The target is a nucleotidyl transferase of the AbiEii/AbiGii toxin family from Fundidesulfovibrio.

Target sequence: MQLDYEGLFKALSEAGIRYLLTGGVAVNFHGLPRMTFDVDLIVLFERDNLERLTTLLEGLGYVPRLPVPAAGLADEATREQWKRDKGLLAYTFMHPSQPMAEVDVMIDTPAPFEELAARGMNVPFGSTTVPLISREDLIATKLGSPRRQDICDVEALRKLEGGS

Starting binder, a nanobody numbered sequentially along its chain: QVQLQESGGGLVQAGGSLRLSCATSTHITSFLFMAWFRQAPGKEREFVAVLGTVRGNADYANSVKNRFTISRDNAKNTVYLQMNSLKPEDTAVYYCAASSVGFNGNSVDGYGNWGQGTQVTVSS

The predicted pose of the binder on its target:
């Protein structure tokens, strides 16, 4: 079962959402084929951006996993509270018809959005363009993780020469 | 519906070379991976080579490393498999495959778009 990735990225672009693609799908975009399902996003933590994202995803049939609005991510104290008190790594949107493919908004990032975006790259994908996290910053999101997949991704990403 | 069309197969003597082509009905950047698989009589379809369309990086099955090269021509919407130093055990139907996202690129299950195949026969 596969999420319509091109359709999602096209919708994000047309709605003017400020984001970067990260996570396992970003590993695929960097040229490393491996199993992944979720779309992981780093987003600009501004209320207007988060509200447009929520409206878009809800219009596509996604629902938040938590009973609190995503716009809370605009507030740093709220992000810290969610990490501390709830143990959250991501704010997740789920789709009832696609239970294996979630859209995750990363709560903790290795640098502010604008710095990550400045190092990123826009890559063509079908009829749209995808803002992709740099290779180096993608590695940084995975350093220190005890998960075998993250360790494997770091090793594979480091073997790629050049790039972003 | 995306269509993939292989060509370039045929009969060749051991030690010879062939180049397979896979023409796509869409631009190659509609996919993140283009791959070649092969199936010998009585065997399961097996991975041969994969190309990442964004960076142009490639990976190969151990059995074909240093003999086969995957490449592309974006202007022609075509992916190639250059096969050198061919052996009788390379005899198979060769399939082109394409995938958008989310796969173990060495697995048949990771590809949703396939060509119809082209026969390669290597005689001793």
């Amino acid at each position: 079962m596969q999420l319509d990735y091109e359709g999602l990225f096209k919708a994000l672009s047309e709605a003017g959402i400020r984001y970067l693609l990260t996570g396992g799908v970003a590993v695929n975009f960097h040229g490393l084929p491996r199993m992944t399902f979720d779309v992981d996003l780093i987003v600009l933590f501004e209320r207007d951006n988060l509200e447009r994202l929520t409206t878009l995803l809800e219009g596509l049939g996604y629902v938040p996993r938590l009973p609190v609005p995503a716009a809370g991510l605009a507030d740093e104290a709220t992000r810290e509270q969610w990490k501390r008190d709830k143990g959250l790594l991501a704010y997740t949107f789920m789709h009832p018809s696609q239970p294996m493919a979630e859209v995750d908004v990363m709560i903790d990032t290795p640098a502010p959005f604008e710095e990550l975006a400045a190092r990123g790259m826009n890559v063509p994908f079908g009829s749209t363009t995808v803002p992709l996290i740099s290779r180096e910053d993608l590695i940084a999101t995975k350093l220190g993780s005890p998960r075998r997949q993250d360790i494997c991704d770091v090793e594979a990403l480091r073997k790629l020469e050049g790039g972003s | 519906q995306v269509q993939l069309q292989e060509s370039g197969g045929g009969l060749v003597q051991a030690g010879g070379s062939l180049r397979l082509s896979c023409a796509t009905s869409t631009h190659i950047t509609s996919f993140l991976f283009m791959a070649w698989f092969r199936q010998a009589p009585g065997k399961e379809r097996e991975f041969v080579a994969v190309l990442g369309t964004v960076r142009g990086n490639a990976d190969y099955a151990n059995s074909v490393k240093n003999r086969f090269t995957i490449s592309r021509d974006n202007a022609k919407n075509t992916v190639y498999l250059q096969m050198n130093s061919l052996k009788p055990e390379d005899t198979a139907v060769y399939y082109c495959a394409a995938s958008s996202v989310g796969f173990n690129g060495n697995s048949v299950d990771g590809y949703g778009n396939w060509g119809q195949g082209t026969q390669v026969t290597v005689s001793s």

All structures and effects on binding described here are computed predictions, presumably reasonable but not measured.

The binder mutation Phe33Tyr is predicted to destabilize the complex severely. In the starting design, this CDR1 phenylalanine rests against target Asn28, Gly31, Leu32 and Pro33, whereas the mutant cannot be placed on the target with confidence. Tyrosine adds only a hydroxyl, which suggests that the site lacks either room or a hydrogen-bonding partner for it. The starting design remains the incumbent, the best design so far and the parent of the next mutant.

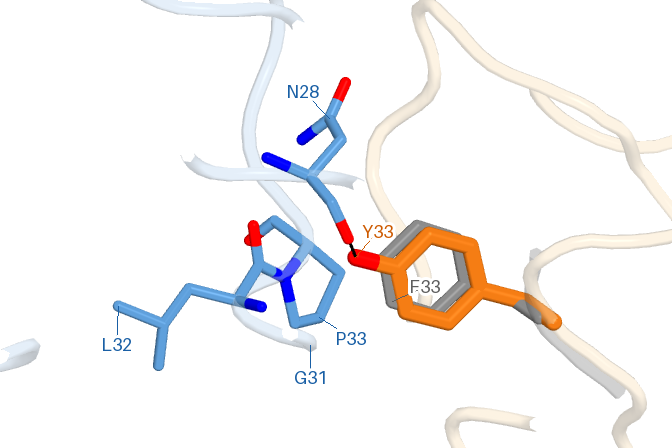
Binder Phe33Tyr beside target Asn28, Gly31, Leu32 and Pro33, with the old side chain in gray, the new in orange and target residues in blue. Each close-up shows one of several predicted models, with close polar atoms joined by dashes; the text goes by what most predictions agree on, which may be fewer bonds.

For Leu32Met, also in CDR1, the prediction is that binding is down. The binder's leucine lies against target Asn28, Phe29 and Phe125, and no reliable binding mode emerges with methionine. Both side chains are hydrophobic, so shape is the likelier issue: a branched leucine may fit the two aromatic rings better than a flexible, linear chain. Leucine is retained.

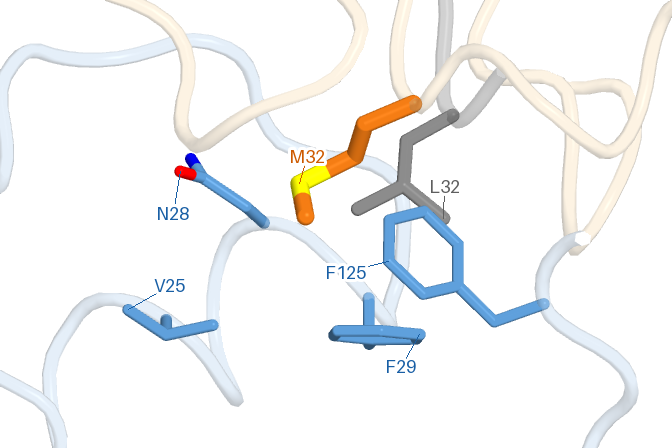
Binder Leu32Met with target Val25, Asn28, Phe29 and Phe125.

The Phe33Leu+Val54Ile+Ser100Val variant loses much of its predicted affinity. Besides shrinking binder Phe33, it alters CDR2 Val54, which meets target Val123, and CDR3 Ser100, which meets target Phe125. The modelled complex is too uncertain to show new contacts. Loss of the aromatic ring is a plausible cause, but the three mutations cannot be separated, and none is kept.

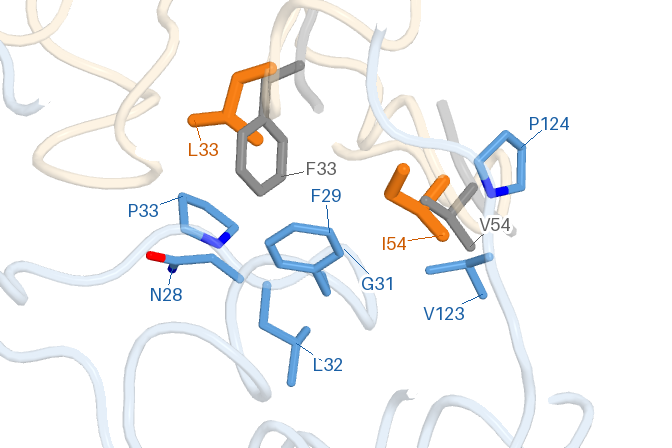
Binder Phe33Leu and Val54Ile with target residues including Asn28, Phe29, Pro33 and Val123.

Thr29Val, in CDR1, is expected to destabilize the complex. Both residues touch target Pro124 and form a backbone hydrogen bond with target Gly126, and the mutant even adds a contact between binder Phe103 and target Pro33. The contacts therefore do not explain the loss, although a hydroxyl may suit the surroundings better than a methyl group. The incumbent stands.

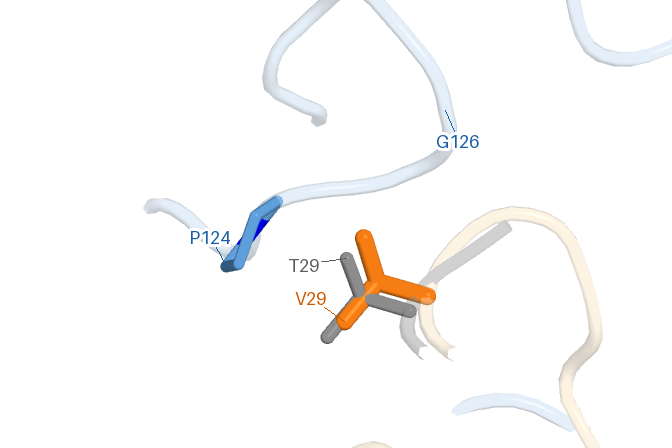
Binder Thr29Val with target Pro124 and Gly126.

The call for Arg55Phe, in CDR2, is that predicted binding is up. The arginine hydrogen-bonds to target His30 and touches both it and Gly163, but it also sits near the like-charged target Arg135. Phenylalanine keeps contact with His30 and reaches target Met121 and Leu132, while binder Phe103 gains contact with target Pro33. Relief of charge repulsion is a likely reason for the gain, and this mutant alone cannot show whether the new hydrophobic contacts add to it. Arg55Phe becomes the incumbent.

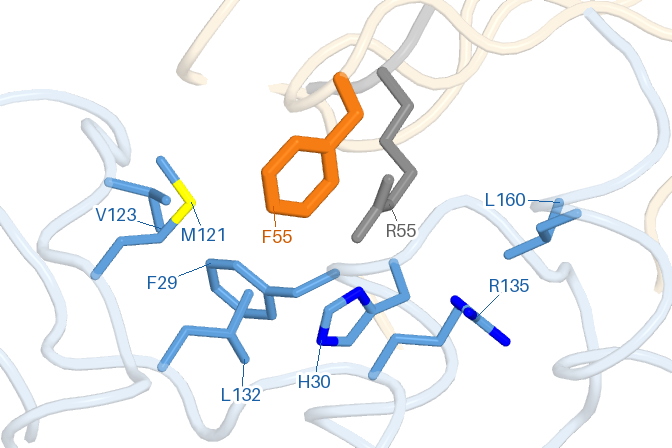
Binder Arg55Phe with target residues including His30, Met121, Leu132 and Arg135.

The Phe103Tyr variant roughly keeps its predicted affinity. In the incumbent, this CDR3 residue lies against target Pro33 and makes backbone hydrogen bonds with target Arg34 and Met35. Tyrosine only grazes target Gln2, and the bond from binder Gly102 to target Asn28 also disappears. The contacts do not explain why these losses cost so little. The mutation is not adopted.

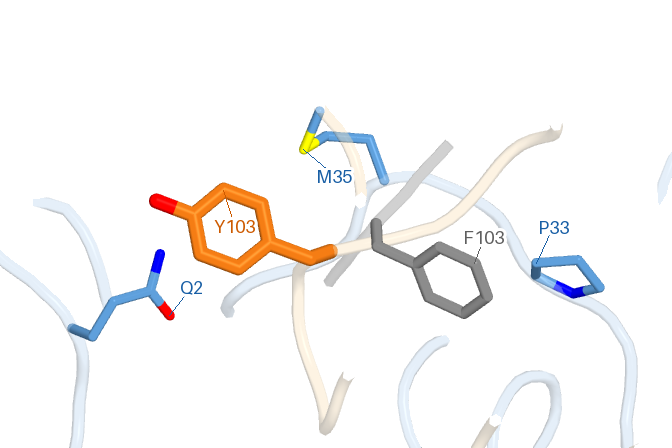
Binder Phe103Tyr with target Gln2, Pro33 and Met35.

Phe103Val is computed to stabilize the complex. Valine preserves the contact with target Pro33 and the backbone bonds to target Arg34 and Met35, so no new interaction accounts for the gain. One inference is that a small, β-branched side chain favors the extended conformation needed for backbone pairing. The incumbent now carries Arg55Phe+Phe103Val.

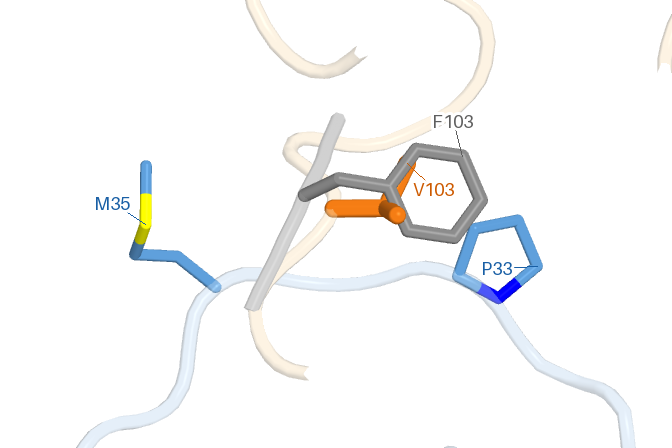
Binder Phe103Val with target Pro33 and Met35.

For Gly105Leu, in CDR3, modelled binding is sharply down. Glycine only brushes target Pro33 and Arg34, whereas leucine settles against Pro33. Binder Val103 shifts from that proline to target Met35, and binder Asn57 and Val101 lose their respective contacts with target Leu160 and Val25. In this sequence context, the loop seems to accommodate leucine only by disturbing other parts of the interface. The incumbent is unchanged.

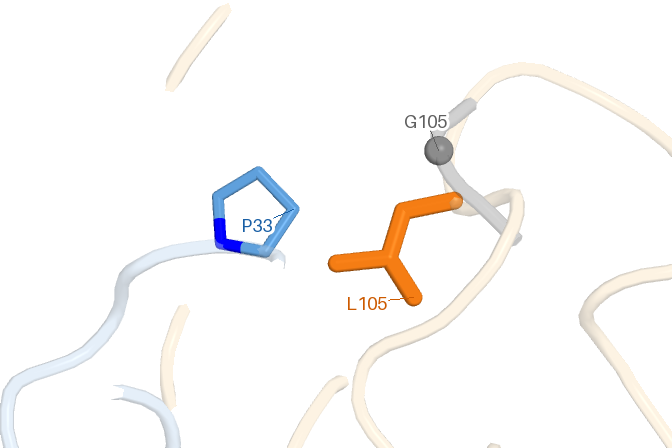
Binder Gly105Leu with target Pro33, the old binder superimposed on the new pose.

The Thr29Ser variant retains about the same predicted affinity. Serine maintains the contact with target Pro124 and the backbone bond to target Gly126. Taken with the loss for valine, this suggests that threonine's hydroxyl matters more than its methyl group, perhaps by keeping this position well solvated. Threonine stays.

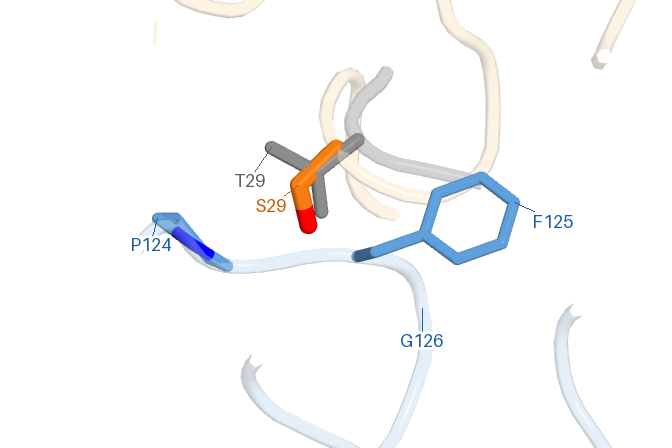
Binder Thr29Ser with target Pro124, Phe125 and Gly126.

Thr29Tyr+Phe55Asn+Gly102Phe is predicted to destabilize the complex greatly, and no dependable arrangement of the two proteins is found. The mutations place a large ring at the position next to target Pro124, remove the ring that meets target His30, Met121 and Leu132, and add bulk to a CDR3 glycine whose backbone bonds to target Asn28. Crowding at binder position 29 or 102 is plausible, but no single mutation can be blamed. All three are discarded.

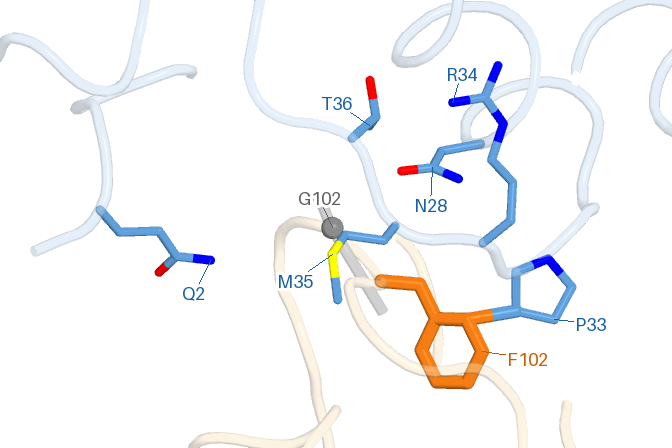
Binder Gly102Phe with target Gln2, Asn28 and Pro33 through Thr36.

The call for Leu32Arg is that predicted binding falls steeply. Where the binder's leucine meets target Asn28, Phe29 and Phe125, arginine yields no trustworthy model of the contact. A long, charged side chain is presumably costly to bury in this largely aromatic patch and, like methionine, lacks leucine's compact shape. The incumbent keeps Leu32.

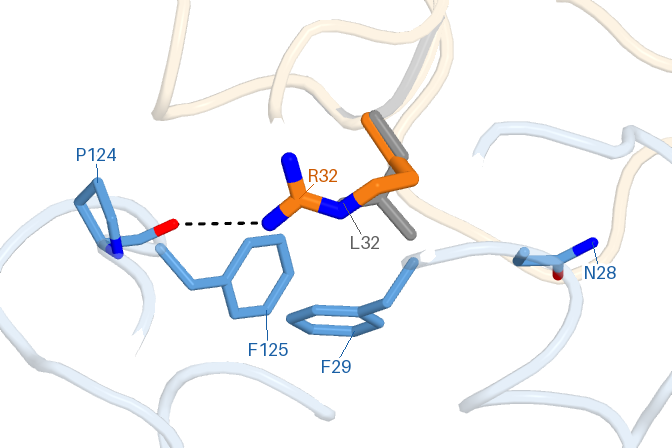
Binder Leu32Arg with target Asn28, Phe29, Pro124 and Phe125.

The Thr53Val+Gly105Leu+Asn106Gly variant gains predicted affinity. Binder position 53, in CDR2, has no persistent target contact before or after. In CDR3, Leu105 again rests on target Pro33, while position 106 gives up its marginal contact with that proline. Binder Val103 also leaves the proline, but binder Val50 now reaches it, and binder Asn104 gains a hydrogen bond to the backbone of target Met35.

Because Gly105Leu alone is strongly unfavorable in the same parent, one or both of its companions must make the difference. Glycine at 106 may restore flexibility lost at 105, although an indirect effect of Val53 cannot be excluded. All three mutations join Arg55Phe+Phe103Val in the incumbent.

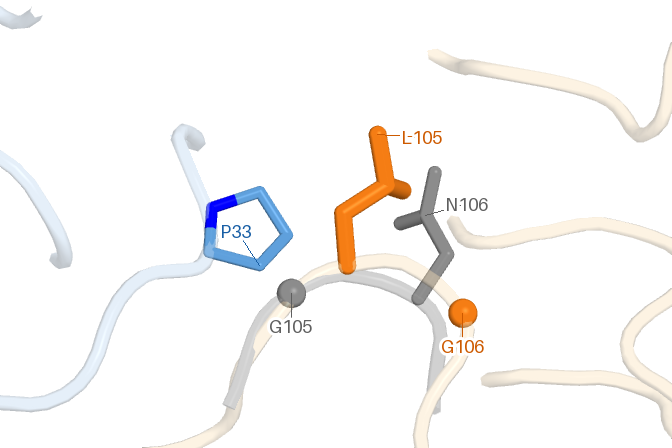
Binder Gly105Leu and Asn106Gly with target Pro33.

Phe33Tyr, made in this new incumbent, is again predicted to destabilize the complex severely. Phenylalanine still contacts target Asn28, Gly31, Leu32 and Pro33, and tyrosine again leaves the binder's placement unresolved. The same result in two backgrounds suggests that intolerance of the hydroxyl is local to this site. Phenylalanine is retained.

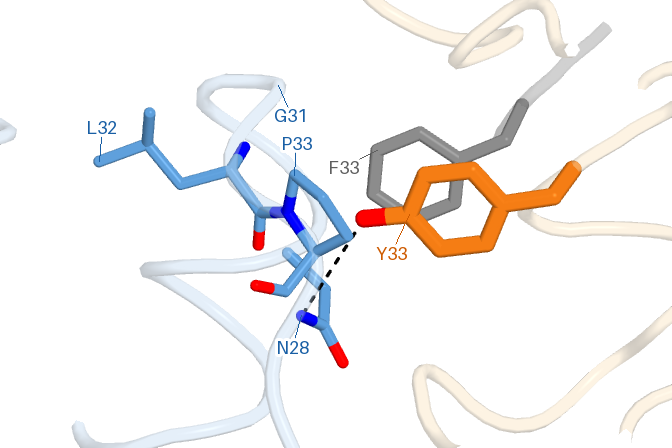
Binder Phe33Tyr in the new background, with target Asn28, Gly31, Leu32 and Pro33.

For Val103Trp, computed binding is far down. Tryptophan lies against target Met35 but forfeits valine's backbone bond to target Arg34, which pairs with binder Gly102 instead. Binder His27 and Thr29 gain interactions with target Gly126, yet binder Leu32 loses target Asn28, and binder Phe33 and Val50 both lose target Pro33. The bulky indole appears to shift the loop's pairing and unseat neighboring residues. Valine stays in the incumbent.

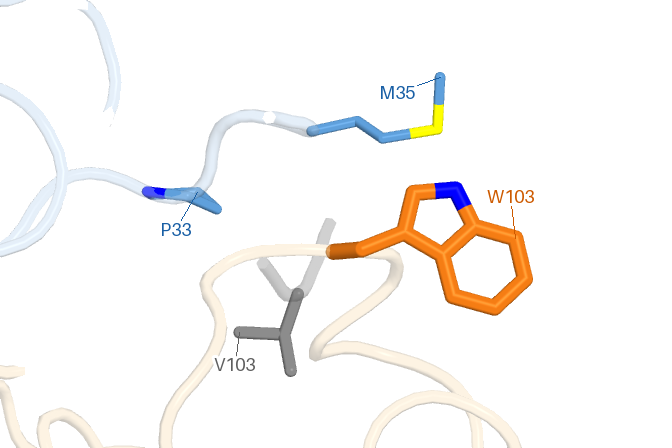
Binder Val103Trp with target Pro33 and Met35.

The Phe55Asn variant approximately keeps its predicted affinity. Asparagine gives up target Met121 and Leu132 but still touches target His30 and hydrogen-bonds to its backbone. Elsewhere, binder Leu32 trades target Asn28 for Tyr5, while binder Val101 loses target Val25 and exchanges its hydrogen bond to target Gln2 for a simple contact. Since a neutral polar residue serves about as well as an aromatic one, the earlier gain from Arg55Phe may owe most to removing the positive charge. The incumbent keeps Phe55.

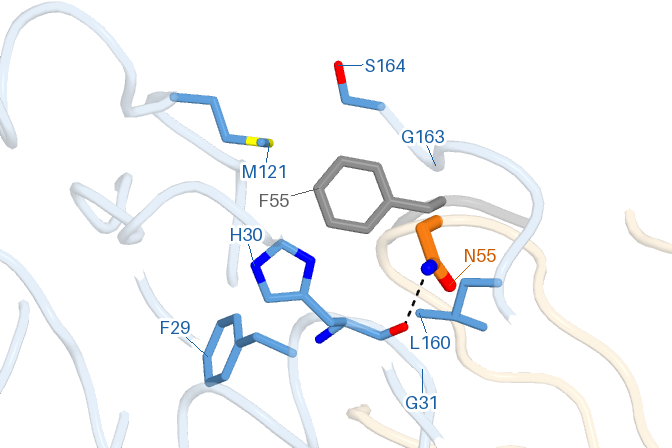
Binder Phe55Asn with target residues including Phe29, His30, Gly31 and Met121.

Gly102His is expected to destabilize the complex strongly. In place of glycine's backbone bond to target Asn28, histidine contacts target Tyr5, Met35 and Phe37 and hydrogen-bonds to Tyr5 and the backbone of target Thr36. The adjacent binder Val101 loses its bond to target Gln2 and its contact with target Val25. The new interactions probably come at the price of a loop conformation or close approach that glycine permits. The mutation is not kept.

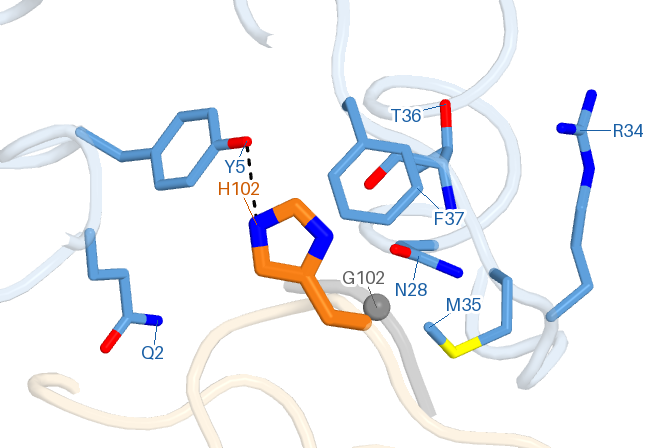
Binder Gly102His with target Gln2, Tyr5, Asn28 and Arg34 through Phe37.

The prediction for Gly102Leu is that binding is sharply down. Leucine reaches target Tyr5, Thr36 and Phe37, but the backbone bond to target Asn28 is lost, as is the bond from binder Val101 to target Gln2. Polar and hydrophobic replacements thus fare alike, which points to size or backbone geometry as the constraint. Glycine remains.

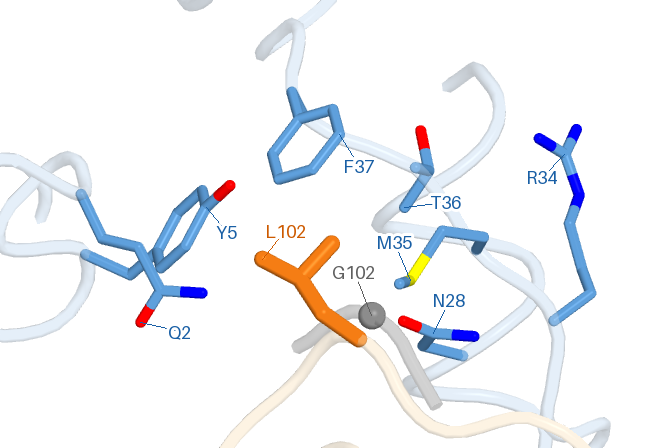
Binder Gly102Leu with target Gln2, Tyr5, Asn28 and Arg34 through Phe37.

The best design overall carries Thr53Val+Arg55Phe+Phe103Val+Gly105Leu+Asn106Gly. It is predicted to bind far better than the starting nanobody, and its interface is modelled with confidence.

Final sequence: QVQLQESGGGLVQAGGSLRLSCATSTHITSFLFMAWFRQAPGKEREFVAVLGVVFGNADYANSVKNRFTISRDNAKNTVYLQMNSLKPEDTAVYYCAASSVGVNLGSVDGYGNWGQGTQVTVSS

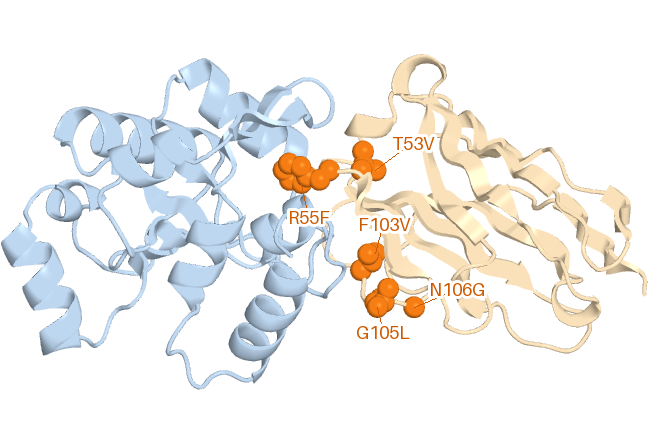
The whole final complex, with the target in pale blue, the binder in pale orange and side chains that differ from the start as orange spheres.

The predictions favor a binder anchored by two closely fitted hydrophobic residues in CDR1: Leu32 against target Asn28, Phe29 and Phe125, and Phe33 against target Asn28 and Gly31 through Pro33. Binder position 29 is best served by a small hydroxyl-bearing residue, threonine or serine, beside target Pro124. In CDR2, Val54 meets target Phe29 and Val123 and Asn57 bonds to the backbone of target Gly31, though neither is tested alone. Binder position 55 favors an uncharged side chain near target His30 and Arg135, with phenylalanine and asparagine about equal.

In CDR3, the favored design relies largely on hydrogen bonds involving backbone atoms, with binder Val101, Gly102, Val103 and Asn104 engaging target Gln2, Asn28, Arg34 and Met35, respectively. Glycine is preferred at binder position 102, and valine over aromatic residues at 103. Binder Leu105 covers target Pro33, but is favorable only in the company of Thr53Val+Asn106Gly. The predictions argue against valine at binder position 29, methionine or arginine at 32, tyrosine at 33, arginine at 55, bulk at 102 and tryptophan at 103, even where the replacement adds contacts of its own.